Shaping a minibinder for an Ecp2-like domain

The Ecp2 effector protein-like domain-containing protein from Xylariales poses a mixed chemical problem: a greasy N-terminal helix lies near strands and loops that mingle aromatic rings with charges. A binder must cover the oily surfaces without stranding polar groups away from water.

Target sequence: MHVIPFIFTAIIALSSGVRSAHYFDTFTGRTSSFCGDTTWQNETSSTAALASDCQKIADQLRQHEKKAFELYGWKEDSTDEYLGLSTVGSCVFGAKVIHNNNALPVIANGDIADIIRDAMSHFEVGGRIGASGSMQCKPDWGDYFSQEIGWRIYTYPS

Starting binder, a helical chain of 84 residues: MTIIEQLAQAESWEELADKYIEIIFDLNKRIKEAEGKDPELVEALKDQLLFAQVLLSKFFRFFIANGGDEEVFKEAFKKHKESQ

The two are predicted to dock like this:
Amino acid sequence: MHVIPFIFTAIIALSSGVRSAHYFDTFTGRTSSFCGDTTWQNETSSTAALASDCQKIADQLRQHEKKAFELYGWKEDSTDEYLGLSTVGSCVFGAKVIHNNNALPVIANGDIADIIRDAMSHFEVGGRIGASGSMQCKPDWGDYFSQEIGWRIYTYPS
Amino acid sequence: MTIIEQLAQAESWEELADKYIEIIFDLNKRIKEAEGKDPELVEALKDQLLFAQVLLSKFFRFFIANGGDEEVFKEAFKKHKESQ
């Protein structure tokens, strides 16, 4: 009997039990792209986020394109609100898992920066930007369990 | 049998990878079967699924960082998906 796999499993299980309340973790991954094609919904208004603040998010994230957000702890019945992943000034990029979470989907800094660039190209008006969409994102450990992630570019109400 | 007891049966790193994938597929199947019938069981199964997913994520990164072959996980996924 090999003791090493058993000891590793026990150590990880104890650590993970303490962290069951977290909604995302960050890590440096093997790729800057975990997500496929996104849908688009225009949400730009006179009260939307400042495009300059959203551009700052994209610029910051491109400095570390392989850093990524792993989404977990999601219960689709408990909340439908977006979890803010990055915020600069008036701009928030948020995400949520839309269906049951049978894998921990990942969205990389590169994915987010690309979405922000394209959203501004599509929907920016008068220095303001708002958008949302959904896409399939895969977990770090495999290609077969892509999950639908909803994303949104928005501003905090307060 | 608890998730920890199932994982403890593994005798190699490759077998442990397969056990993680098997547990996730089994939990998803059991959730689908209980949905609309037993909401308390569904909630418990979703909690177990989250726990197993966090363990798998941590294990995968450790495995790859120590020279493990990611193809082990792809083969395990294919096997268990095809048995659905």
């Amino acid at each position: 009997m090999h003791v090493i796999p058993f000891i590793f499993t026990a150590i990880i299980a104890l650590s993970s039990g303490v962290r069951s309340a977290h909604y995302f973790d960050t890590f440096t991954g093997r790729t800057s792209s975990f997500c496929g094609d996104t849908t688009w919904q225009n949400e730009t208004s006179s009260t939307a986020a400042l495009a300059s603040d959203c551009q700052k998010i994209a610029d910051q994230l491109r400095q570390h394109e392989k850093k990524a957000f792993e989404l977990y702890g999601w219960k689709e019945d408990s909340t439908d609100e977006y979890l803010g992943l990055s915020t600069v000034g008036s701009c928030v990029f948020g995400a949520k898992v839309i269906h049951n979470n049978n894998a921990l989907p990942v969205i990389a800094n590169g994915d987010i920066a690309d979405i922000i660039r394209d959203a501004m190209s599509h929907f920016e008006v008068g220095g303001r930007i708002g958008a949302s969409g959904s896409m399939q994102c895969k977990p770090d450990w495999g290609d077969y369990f892509s999950q639908e992630i909803g994303w949104r570019i928005y501003t905090y109400p307060s | 049998m608890t998730i920890i007891e199932q994982l403890a049966q593994a005798e190699s790193w490759e077998e442990l990878a397969d056990k993680y994938i098997e547990i996730i597929f089994d939990l998803n199947k059991r959730i689908k079967e209980a949905e609309g019938k037993d909401p308390e069981l569904v909630e418990a199964l979703k909690d177990q699924l989250l726990f197993a997913q966090v363990l798998l994520s941590k294990f995968f990164r450790f495995f790859i960082a120590n020279g493990g072959d990611e193809e082990v996980f792809k083969e395990a996924f294919k096997k268990h998906k095809e048995s659905q």

All structures and binding changes here come from computation, with nothing measured at the bench. Each mutant is compared with its parent, the best design so far.

We begin with L50I+L56H, in binder helix 3. Leu50 grazes target Gly73 and Leu104, while Leu56 rests against target Trp141. This mutant is predicted to grip about as well as the parent, which stays. Ile50 meets target Lys75, binder Asn28 gains a hydrogen bond to target Asn102, and His56 keeps the tryptophan contact, suggesting that a ring can replace leucine there.

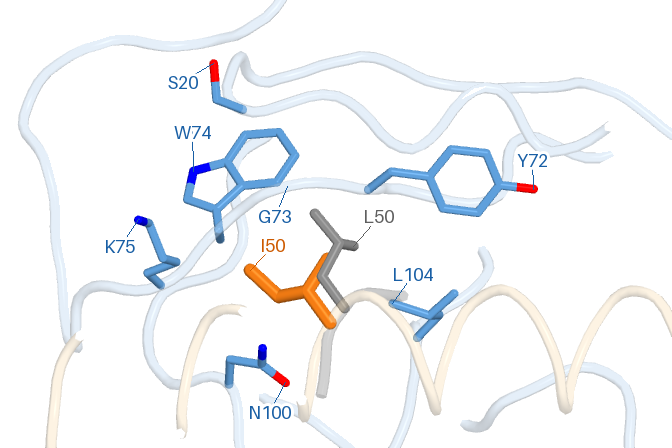
L50I, with the old side chain gray, the new one orange and target residues, including Gly73, Lys75 and Leu104, blue. Only one of the repeated predictions is pictured each time, with dashes for its possible hydrogen bonds; only those that persist from model to model count as bonds in the text.

L7F enlarges a helix 1 leucine touching target Thr9. It leaves predicted binding as is and is dropped. Phe7 meets target Ile4, and the binder gains contacts with target Phe8 and Ile12 while losing others with Pro5 and Phe6, perhaps an even trade.

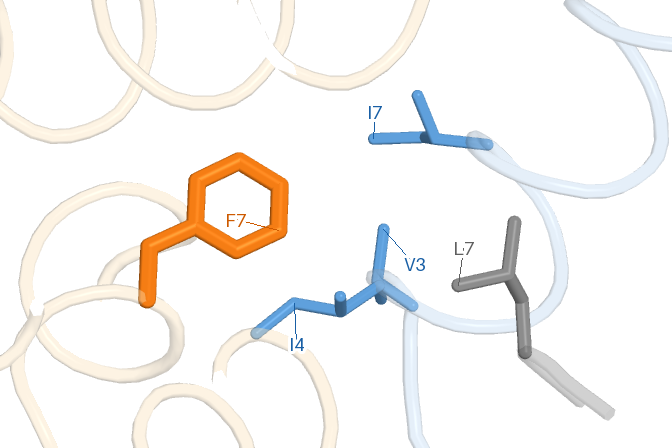
L7F near target Val3, Ile4 and Ile7, with the old binder overlaid on the new pose.

L16Q puts an amide in helix 2, where leucine touches target Pro5. The mutant is expected to equal the parent and is set aside. The pose shifts, bringing Gln16 against target Ile7, so the target helix may allow several comparable arrangements.

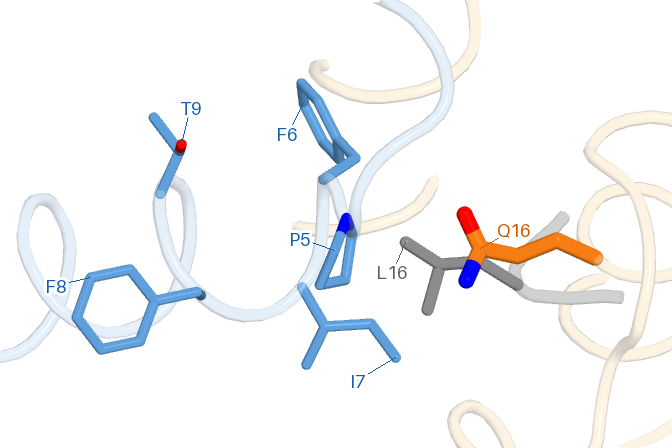
L16Q beside target residues Pro5 through Thr9.

F51Y+F77Y adds hydroxyls to binder Phe51, which has no steady partner, and Phe77, which lies in helix 4 against target Trp141 and Tyr144. The computed verdict is neutral, and neither is kept. Tyr51 hydrogen-bonds to the backbone of target Ala13, and Tyr77 touches target Tyr144 and Phe145. The new bond may merely repay the cost of shedding water.

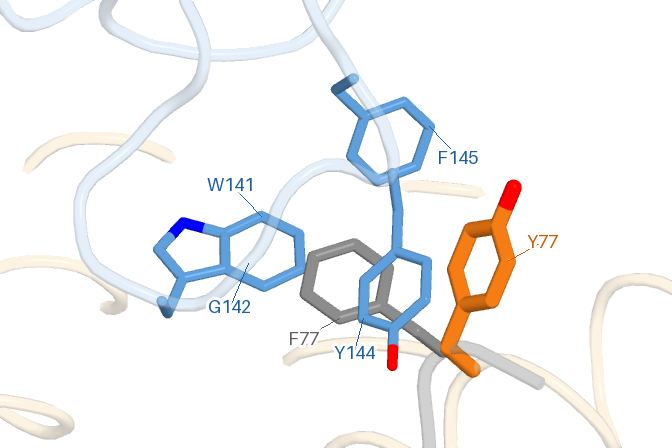
F77Y with target Trp141, Tyr144 and Phe145.

S57K+K74L replaces binder Ser57, hydrogen-bonded to target Glu70, and Lys74, which lacks a lasting contact. Modelled affinity declines, so the parent stays. No reliable pose emerges. Lysine could complement glutamate yet be too long for this spot, although K74L may also be responsible.

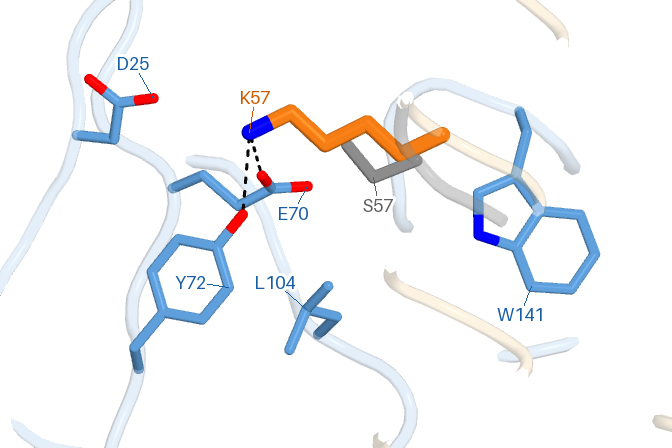
S57K among target Asp25, Glu70 and Tyr72.

Q53N+F62I alters helix 3, where Gln53 hydrogen-bonds to the backbone of target Asn102 and touches Ala103 and Leu104, and binder Phe62 meets target Phe8. The predicted grip is about the same, and the pair is dropped. Asn53 preserves glutamine's contacts, suggesting that a shorter amide suffices, while Ile62 finds target Ile11.

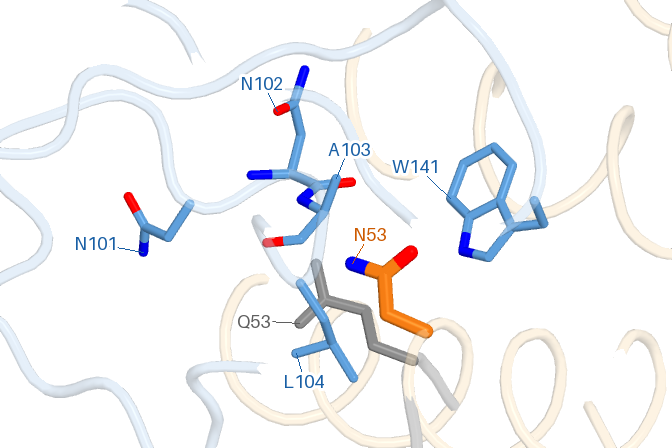
Q53N beside target Asn102, Ala103 and Leu104.

F59Y modifies a helix 3 ring lying against target Phe8. It leaves modelled binding essentially unchanged and is not retained. Tyr59 keeps that contact, and its hydroxyl apparently adds little.

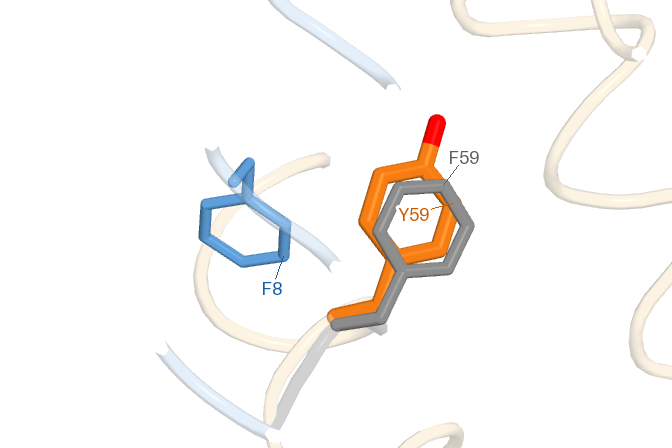
F59Y with target Phe8.

N28L+I64D changes binder Asn28, without a steady partner in helix 2, and Ile64, which brushes target Arg30. The mutant is expected to fall short of the parent and is discarded. Its placement is uncertain, so contacts cannot explain the loss. Aspartate might suit a nearby arginine, but it is also a poor helix former.

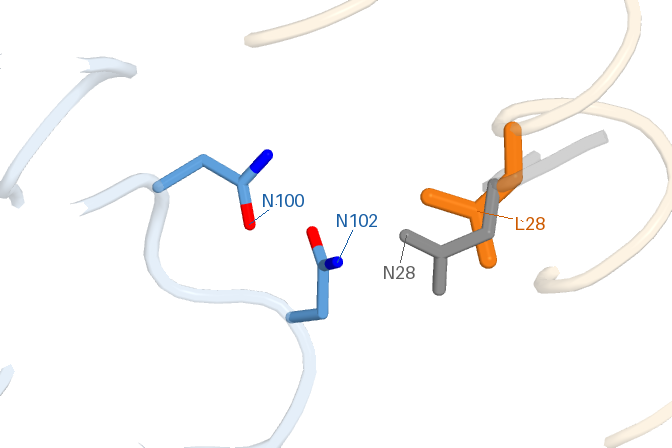
N28L near target Asn100 and Asn102.

D47E+L56E lengthens binder Asp47, salt-bridged to target Lys75, and puts a charge where Leu56 meets target Trp141. The pair is predicted to destabilize binding and is rejected. There is no dependable pose. Since histidine is tolerated at 56, burying a carboxylate is a plausible cost, though D47E is not tested separately.

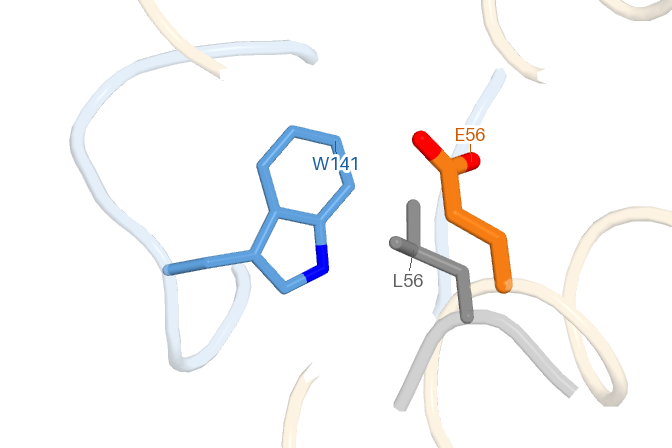
L56E with target Trp141.

R61F+I64T replaces binder Arg61, which touches target Phe27 and forms salt bridges with Glu70 and Asp140, along with binder Ile64 near target Arg30. Computed affinity drops, and the parent stands. The pose is unresolved, but phenylalanine cannot pair with acids, a likely penalty. Both mutants with a polar residue at 64 fare worse, so that change may matter too.

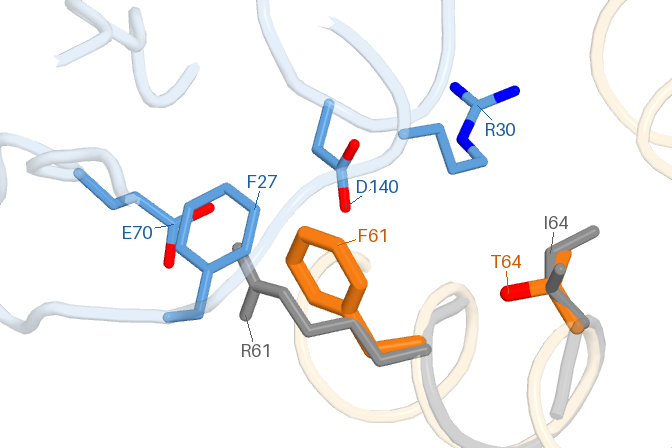
R61F+I64T overlaid on the parent's pose, with target Phe27, Arg30, Glu70 and Asp140.

E11K+Q53M reverses a binder loop charge next to target His2 and removes the amide bonded to target Asn102. The modelled grip is much the same, so neither is adopted. Lys11 only skims target Met1. Met53 loses the hydrogen bond but extends to target Trp141 and Phe145, which may compensate.

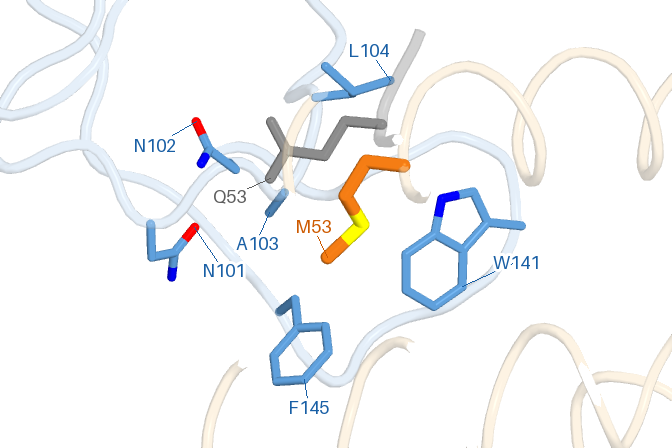
Q53M with target Asn102, Leu104, Trp141 and Phe145.

K46R+F77L changes Lys46 in helix 3, scarcely touching target Glu76, and the binder ring against target Trp141 and Tyr144. It strengthens predicted binding and becomes the parent. Arg46 hydrogen-bonds to target Asn102, while Leu77 stays against target Trp141. Arginine's reach or leucine's smaller bulk could help, but their effects cannot be separated.

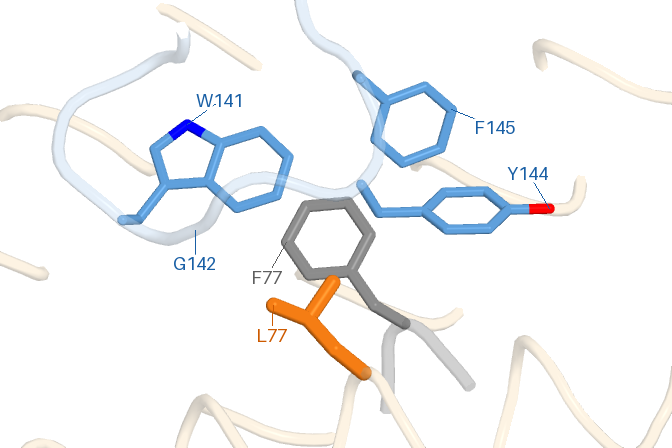
F77L beside target Trp141, Tyr144 and Phe145.

L50F+Q53H brings rings into helix 3. In this parent, Leu50 touches target Val18, and Gln53 hydrogen-bonds to the target backbone at Asn102 and Leu104. The mutant is expected to surpass the parent, and both mutations carry forward. Phe50 lies against target Tyr72 and Leu104, and His53 against target Asn102, Ala103, Leu104 and Phe145. Flat rings may fit here better than the isoleucine, asparagine and methionine tried earlier, though neither ring is tested alone.

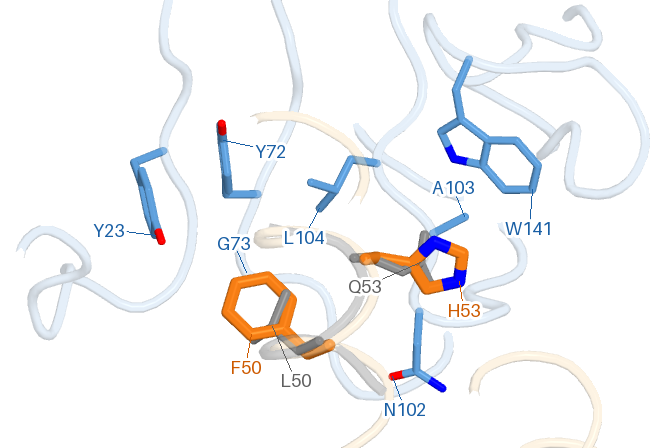
L50F+Q53H among target Tyr72, Asn102, Ala103 and Leu104.

Q84L changes the binder's C-terminal residue, which has no regular target partner. The prediction is neutral for binding, so glutamine stays. Leu84 finds no partner either, probably being too distant to matter.

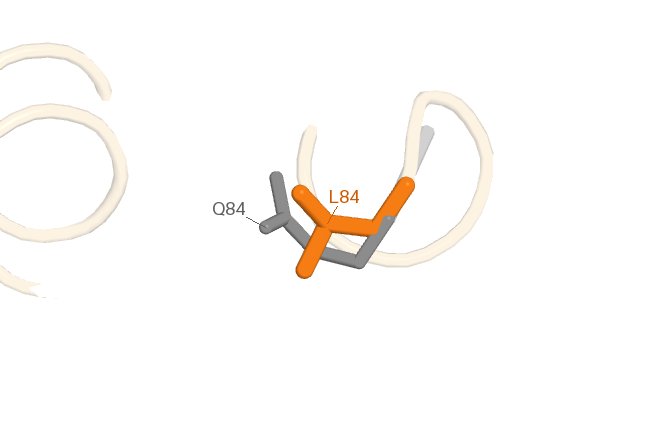
Q84L, with no target residue close enough to show.

A52L enlarges a helix 3 alanine that makes no steady target contact. Predicted affinity improves over the parent, and the mutation is kept. Leu52 also lacks a steady partner, so contacts do not explain the gain. It might brace the binder's own helices.

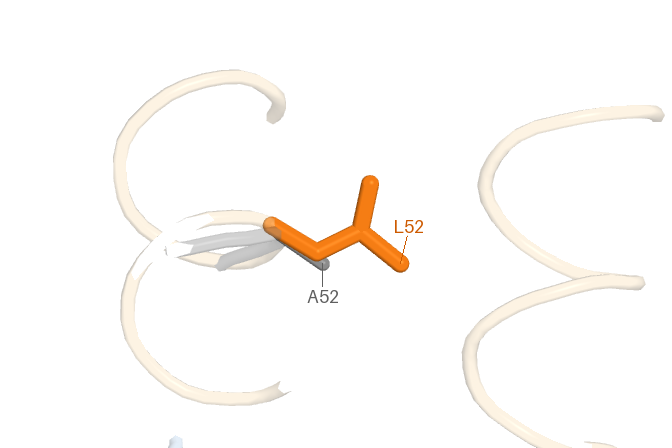
A52L, with no target residue near enough to draw.

The best design carries K46R+L50F+A52L+Q53H+F77L. Its interface is confidently modelled, and it is predicted to bind far better than the start.

Final sequence: MTIIEQLAQAESWEELADKYIEIIFDLNKRIKEAEGKDPELVEALRDQLFFLHVLLSKFFRFFIANGGDEEVFKEALKKHKESQ

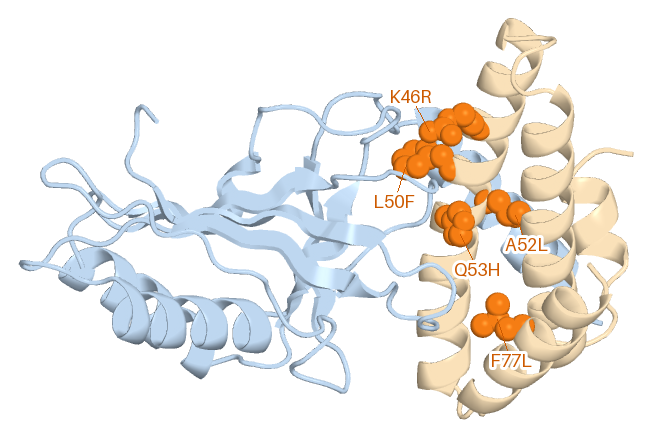
The final complex, with the target pale blue, the binder pale orange and the mutated side chains as orange spheres.

The predictions favor an interface carried by binder helix 3, with Phe50 and His53 together around target Leu104, and Leu52 despite its lack of steady contact. They favor Arg46, near target Lys75 and Asn102, in combination with Leu77. Hydrophobic binder residues at 21, 24, 25, 56, 60 and 77 cover target Trp141, Tyr144 and Phe145, while binder Trp13, Leu55, Phe59 and Phe62 meet the greasy helix, where substitutions make little predicted difference.

The predictions also favor keeping the polar partners: binder Asp47 for target Lys75, small Ser57 for target Glu70, and Arg61 for target Glu70 and Asp140. They caution against an acid at binder position 56, lysine at 57, an uncharged ring at 61 and polar residues at 64, although each warning rests on paired mutations.